# A nanobody on the helical face of toxin Y4kP

The surface this nanobody covered on the bacterial toxin Y4kP was mostly helical, with exposed aromatic and aliphatic side chains lying among charged and polar ones. Every structure and outcome described here was computed, and none was checked by experiment.

Target sequence: MQIEWTRKALINFEHAIQFIAENNPTVAKRVAQKIWDSVRLLGNHPGIGRPDRVQGTRELIISGLPFIVPYTVEDGTIFILRVLHTSRKWPEIL

Starting nanobody: EVQLVESGGGVVQPGGSLRLSCAASGFTVSSYLMSWVRQAPGKGPEWVSSILRTLPLTYYADSVKGRFTISRDNSKNTLYLQMNSLRPEDTALYYCAREDESDDDSALKSSQGTLVTVSS

Structure prediction before any mutation:
């Protein structure tokens, strides 16, 4: 199943990695790879995320990291909506 | 004024190579998340590759990973896409894009794109 990153999700991802890299670039690189690889796993297993509060939306929990990745599945394509840090203030609109 | 001008497209045989360029003006490419997007005739846009300003890290769609390389040259304020081992399914109009926090899609769109045709 094909994965499409939305612009907001790419921006979220970049901001999260930039925040970590300010103090520890090596950790930032490892975190980036783990998030990326976890998202790619959805291509083979689109149902591994849990249902979200928003109807039709699921969220992938990134094991061992304080990140979640909301996504939808539409017409055989997985859309990555956001990359959110669990301890940061959430956007008002997903 | 922000402008993005793509070049380097053309007709190439399967297995061939092309290098696309995206010259930017009105902003500094290293200050933004930059992407390549392609649109095949009669299909919707497909994200191809991105380069983060941080580290900088690069990411690719599975369909192009291992064949395409995104890069930038900050001294020329230019984004590149090196495309190797081209296939007929890579035929598309290719755009570079500056990713922005704004919800306004017009701010992230290139002006024209550059056409890549892969056929024997």
């Amino acid at each position: 199943m094909q994965i499409e990153w939305t612009r907001k999700a790419l921006i979220n991802f970049e901001h999260a990695i930039q925040f970590i890299a300010e103090n520890n670039p090596t950790v930032a690189k490892r975190v980036a790879q783990k998030i990326w690889d976890s998202v790619r796993l959805l291509g083979n297993h689109p149902g591994i995320g849990r249902p979200d509060r928003v109807q039709g939306t699921r969220e992938l929990i990134i094991s061992g990291l304080p990140f979640i990745v909301p996504y939808t599945v539409e017409d055989g394509t997985i859309f990555i909506l956001r990359v959110l840090h669990t301890s940061r203030k959430w956007p008002e609109i997903l | 004024e922000v402008q993005l001008v793509e070049s380097g497209g053309g007709v190439v045989q399967p297995g061939g190579s092309l290098r696309l360029s995206c010259a930017a003006s009105g902003f500094t490419v290293s200050s933004y998340l930059m992407s390549w997007v392609r649109q095949a005739p009669g299909k919707g846009p497909e994200w191809v590759s991105s380069i983060l300003r941080t580290l900088p890290l690069t990411y690719y769609a599975d369909s192009v990973k291992g064949r395409f390389t995104i890069s930038r040259d900050n001294s020329k304020n230019t984004l590149y896409l090196q495309m190797n081992s081209l296939r007929p399914e890579d035929t598309a109009l290719y755009y570079c894009a500056r990713e922005d926090e704004s919800d306004d899609d017009s701010a992230l769109k290139s002006s024209q794109g550059t056409l890549v045709t892969v056929s024997s």

Numbering runs sequentially along each chain and follows no antibody scheme. Each design made two swaps in the reference, the best-ranked nanobody so far, which was initially the starting sequence.

## The CDR2 region and its partners

The first design was Leu55Gly + Asp103Ser. The binder's Leu55 had rested against target Pro25 and Lys29, while Asp103 grazed target Arg7 and Lys8. It ranked far worse and gave no reliable pose. Glycine may have cost both packing and loop rigidity, though the two swaps could not be separated.

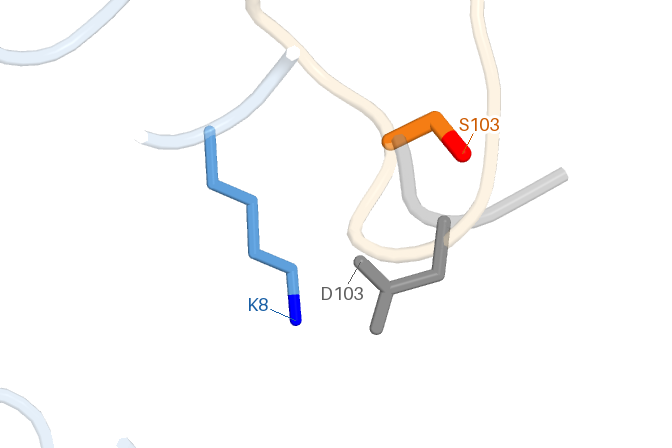
Asp103Ser near target Lys8, overlaid on the reference pose, with the old side chain gray, the new one orange and the target blue. Dashes in these pictures mark polar contacts in a single prediction; the text follows the consensus of the predictions, so the two can differ.

In Ser50Gly + Leu52Ile, the serine had brushed target Leu10 and the leucine had leaned on target Glu14. This pair was computed to be strongly unfavorable. No dependable complex emerged, so a looser backbone or an awkward fit for isoleucine's branch was only a guess.

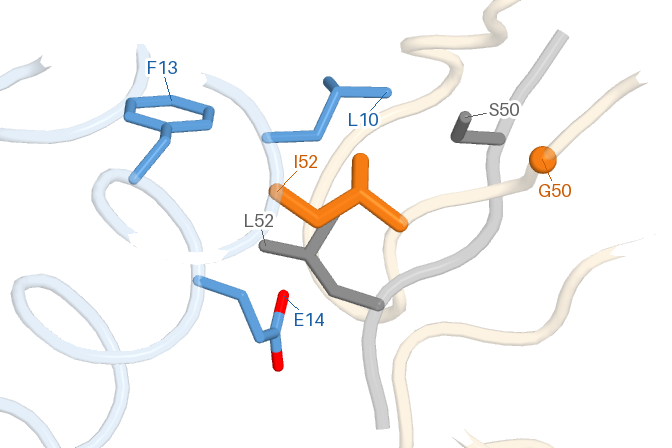
Ser50Gly + Leu52Ile beside target Leu10, Phe13 and Glu14.

Arg53Asn + Leu108Gln replaced an arginine that formed a salt bridge with target Glu14 and a hydrogen bond with target Gln18, plus a leucine without a steady partner. The result was a poorer predicted binder. Its placement was uncertain, but neutral asparagine could not have kept the salt bridge.

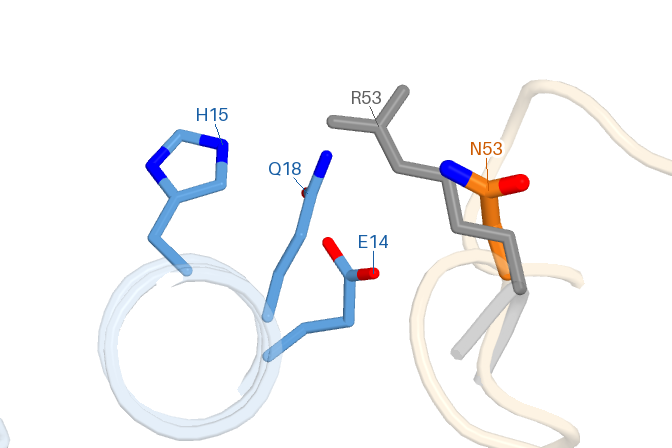
Arg53Asn overlaid on the reference pose, with target Glu14, His15 and Gln18.

Next came Leu52Phe + Glu101Gln, at positions that had touched target Glu14 and His15 respectively. It ranked far better and became the reference. Phe52 spread across target Phe13, Glu14 and Ile17, and Gln101 hydrogen-bonded to His15, although the binder's Arg53 lost its bond to target Gln18. The ring plausibly helped by covering more nonpolar surface.

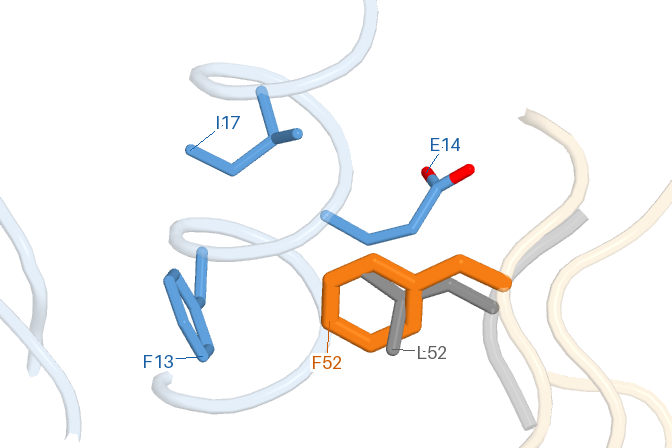
Leu52Phe with target Phe13, Glu14 and Ile17.

## CDR3 along the first helix

Asp100Trp + Gln101Ser altered a residue that skimmed target Ile11 and the glutamine bonded to target His15. A weaker binder was expected. The pose shifted: Ser101 made a backbone hydrogen bond with target Arg7, Trp100 made only glancing contact, and the binder's Trp47 left target Trp5 and Trp36. That lost aromatic packing may have outweighed the gains.

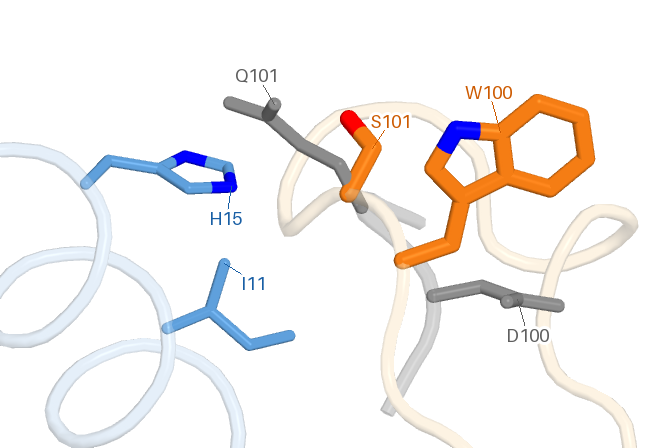
Asp100Trp + Gln101Ser near target Ile11 and His15.

Gln101Glu + Leu108Tyr returned the partner of target His15 to glutamate and replaced a leucine that had no lasting contact. The pair was computed to be favorable and was carried forward alongside Phe52. Tyr108 lay against target Arg7, Glu101 made a backbone hydrogen bond with His15, and the binder's Arg53 regained its bond to target Gln18. Aromatic rings suit arginine's flat, charged group, which offered one possible explanation.

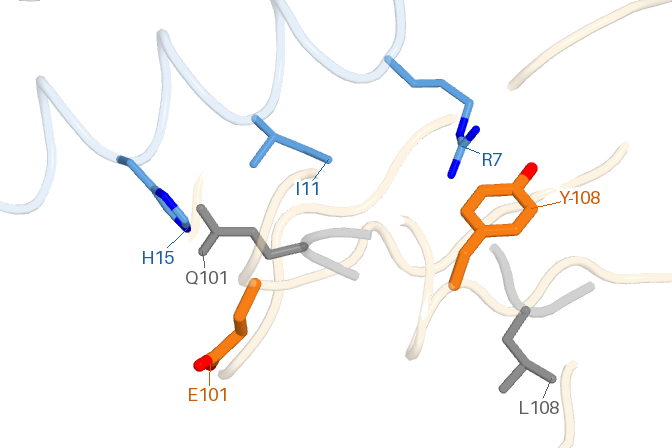
Gln101Glu + Leu108Tyr with target Arg7, Ile11 and His15.

## Around target Phe13 and Glu14

Before Leu33Val + Ser102Asp, the leucine had nestled against target Leu10, Ile11 and Glu14, and the serine had just reached target Ile11 and His15. The design was a much poorer predicted binder. Val33 kept only Glu14, while Asp102 gained a backbone hydrogen bond with target Arg7. Valine was probably too short to cover the nonpolar patch.

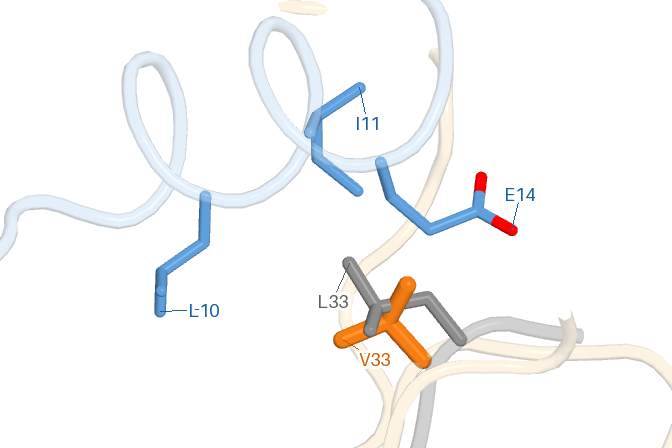
Leu33Val facing target Leu10, Ile11 and Glu14.

Arg53Ser + Tyr108Val shortened the side chains that met target Glu14 and Gln18 at one site and Arg7 at the other. It ranked worse. Ser53 hydrogen-bonded to both of its partners and Val108 still touched Arg7, but the salt bridge was gone, and the binder's Trp47 parted from target Glu4, Trp5 and Trp36. Serine's bonds perhaps made up only part of the loss.

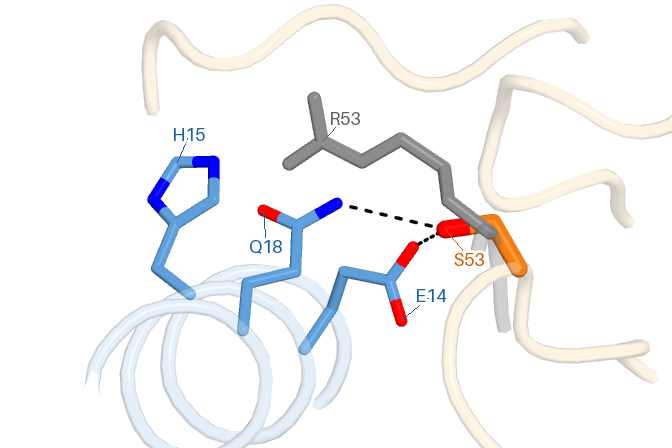
Arg53Ser beside target Glu14, His15 and Gln18.

Tyr59Arg + Tyr108Val removed a ring lying against target Phe13 and Trp36, along with the ring at target Arg7. This was computed to be highly unfavorable. Arg59 retained only Trp36, and Val108 had no stable partner. Since the previous design also carried Val108 and fell less, Tyr59 seemed especially important, likely as a match for the target's aromatics.

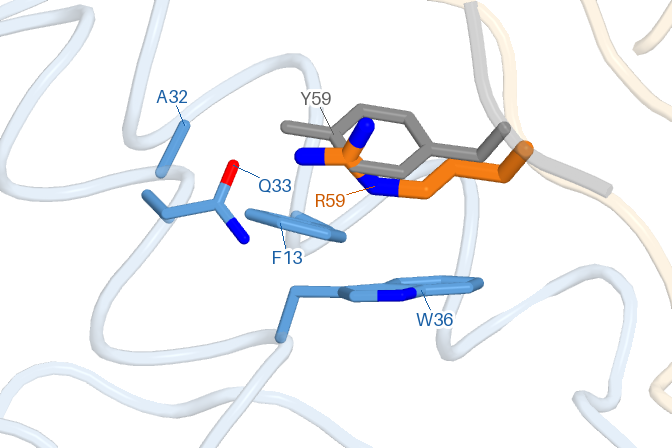
Tyr59Arg with target Phe13, Ala32, Gln33 and Trp36.

With Phe52Asn + Tyr108Ala, the ring covering target Phe13, Glu14 and Ile17 became an amide, and the one at target Arg7 a methyl group. The nanobody was expected to bind much more weakly. Asn52 hydrogen-bonded to Glu14 but missed its nonpolar neighbors, and Ala108 lost Arg7. A polar bond apparently could not replace that packing.

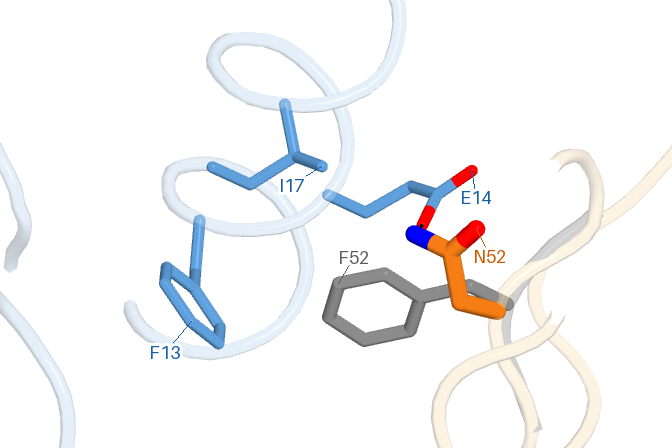
Phe52Asn near target Phe13, Glu14 and Ile17.

Phe52Leu + Glu101Phe changed the same phenylalanine and the glutamate bonded to target His15. The ranking was far worse. With no trustworthy pose, contacts could not explain why.

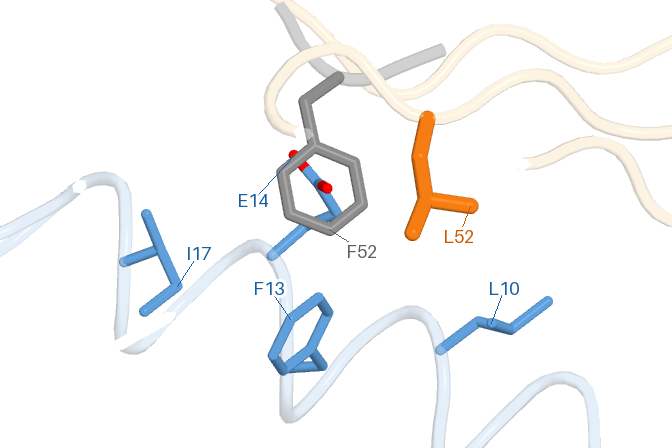
Phe52Leu with target Leu10, Phe13, Glu14 and Ile17.

## The charged rim and the nonpolar center

Asp100Lys + Asp103Ser replaced two acids. Asp100 had only grazed target Ile11, but in this reference Asp103 touched target Lys8, hydrogen-bonded to target Asn12 and formed a salt bridge with target Arg82. A much weaker binder was predicted. Ser103 kept none of those contacts, and Lys100 remained peripheral. A less acidic loop probably suited this basic surface poorly.

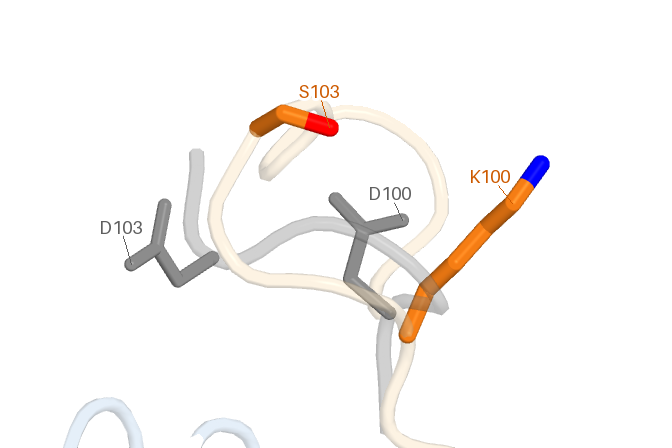
Asp100Lys + Asp103Ser, with the reference overlaid on the new pose and no target residue near enough to draw.

Leu33Ala + Phe52Leu trimmed side chains that together covered target Leu10, Ile11, Phe13, Glu14 and Ile17. It ranked far worse, and the nanobody could not be placed reliably. Shrinking both likely left too little nonpolar contact at the center.

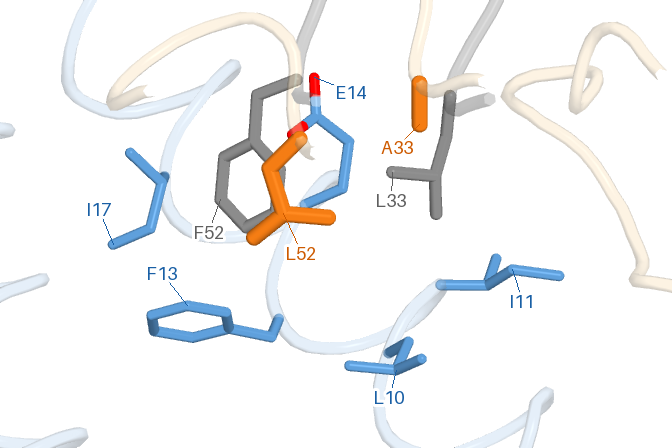
Leu33Ala + Phe52Leu across target Leu10, Ile11, Phe13, Glu14 and Ile17.

## The flanks at target Pro25 and Arg7

In Leu55Ile + Asp105Ile, the leucine had sat against target Pro25 and Lys29, and the aspartate had paired with target Arg7. The combination was computed to be very unfavorable. Ile55 kept its contacts and added target Ala21 and Ala28, whereas Ile105 disengaged and other CDR3 contacts loosened. The missing salt bridge looked the likelier cause.

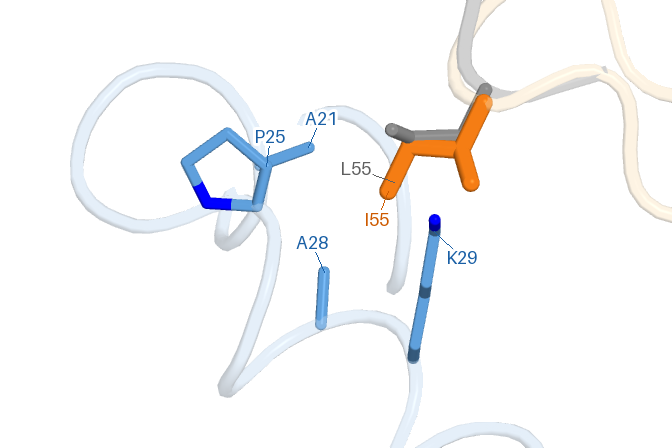
Leu55Ile among target Ala21, Pro25, Ala28 and Lys29.

Thr54Asn + Glu99Asp involved a threonine that brushed target Gln18 and a glutamate that bridged to target Arg7 while touching target Ile11. It was a far poorer predicted binder. Asp99 kept both interactions, so its contacts did not explain the drop. Changes in CDR2 may have mattered: Asn54 had no steady partner, Arg53 traded its Gln18 bond for a backbone one, and Leu55 left target Pro25.

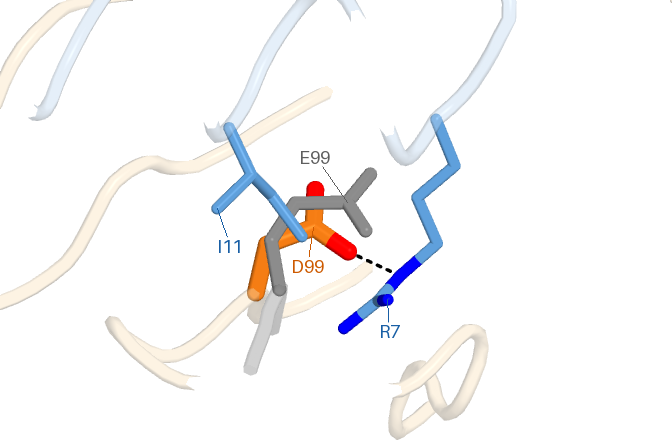
Glu99Asp beside target Arg7 and Ile11.

Leu55Gln + Asp105Trp revisited the leucine at target Pro25 and Lys29 and the acid paired with target Arg7. This design ranked much worse. Neither new residue held a contact, and the binder's Asp103 lost its bridge to target Arg82. Glutamine was perhaps too polar for its patch, and tryptophan offered no charge.

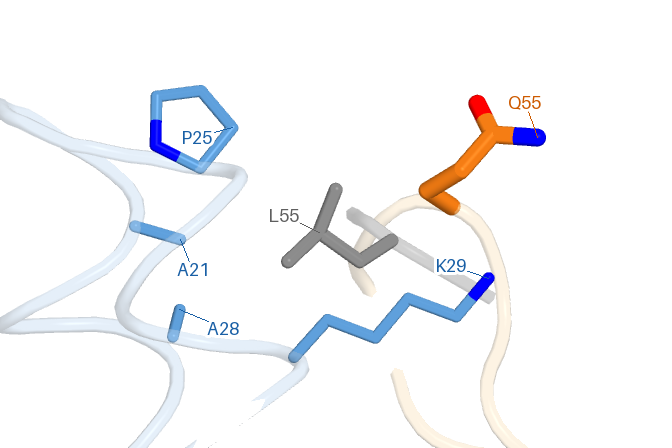
Leu55Gln with target Ala21, Pro25, Ala28 and Lys29.

Leu55Trp + Glu99Lys enlarged that same leucine and reversed the charge of another partner of target Arg7. The pair was computed to be strongly unfavorable, with no credible pose. Crowding near target Pro25 and repulsion from Arg7 were both plausible.

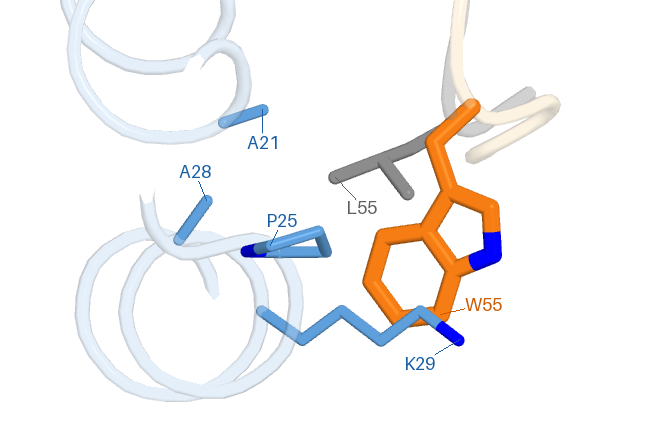
Leu55Trp overlaid on the reference pose, near target Ala21, Pro25, Ala28 and Lys29.

## The patch between target Phe13 and Ile17

Phe52Leu + Glu101Lys exchanged the ring on target Phe13, Glu14 and Ile17 and the acid at target His15. Binding was expected to be much weaker. Lys101 preserved the backbone hydrogen bond, but Leu52 fell short of Ile17, and the binder's Arg53 lost some contact with target Glu14 and Gln18. Shorter reach, added positive charge or both could have been responsible.

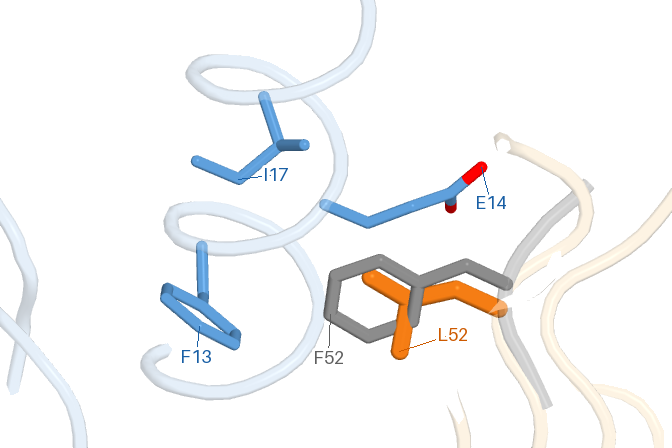
Phe52Leu facing target Phe13, Glu14 and Ile17.

Phe52Met + Asp103Ser put a flexible chain in place of that ring and removed the acid that met target Lys8, Asn12 and Arg82. It ranked far worse. Met52 reached the same residues as phenylalanine, while Ser103 made no lasting contact, and binder residues 53 and 101 lost backbone hydrogen bonds. Every design containing Asp103Ser fared badly, which suggested a role for the acid, though the swap was never tested alone.

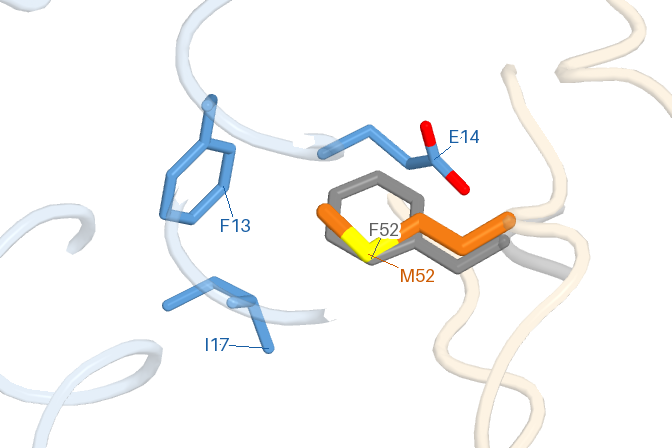
Phe52Met with target Phe13, Glu14 and Ile17.

## The whole interface

The best design overall came from Gln101Glu + Leu108Tyr. Because position 101 had reverted, it differed from the start only by Leu52Phe + Leu108Tyr. It ranked far better than the start, and its interface was predicted with confidence.

Final nanobody: EVQLVESGGGVVQPGGSLRLSCAASGFTVSSYLMSWVRQAPGKGPEWVSSIFRTLPLTYYADSVKGRFTISRDNSKNTLYLQMNSLRPEDTALYYCAREDESDDDSAYKSSQGTLVTVSS

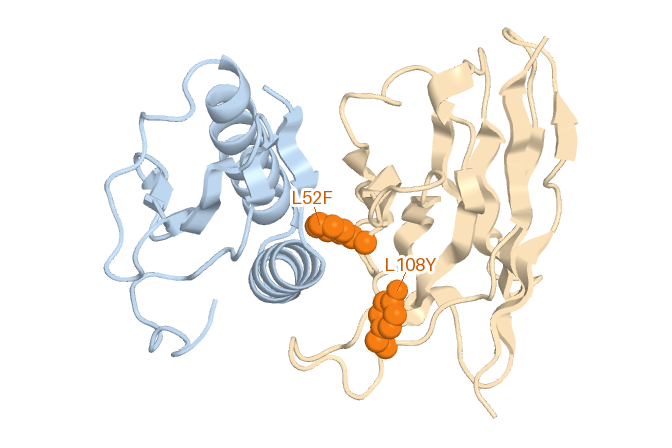
The final complex, with the target pale blue, the binder pale orange, and Leu52Phe and Leu108Tyr as orange spheres.

The predictions favored a center of large nonpolar side chains, although paired swaps left individual contributions uncertain. The binder's Phe52 covered target Phe13 and Ile17, its Tyr59 met target Phe13 and Trp36, and its Leu33 reached target Leu10 and Ile11. Trp47, never swapped, lay against target Trp5, Leu10 and Trp36, while Leu55 covered the flank at target Pro25 and Lys29.

Around that center they favored complementary charge: arginine at binder position 53 for target Glu14, acids at 99 and 105 for target Arg7, and aspartate at 103 for target Lys8 and Arg82. A tyrosine at 108 added packing against Arg7. They disfavored designs that shrank the central side chains or made them polar, or that stripped acids from CDR3 where it faced the toxin's basic rim.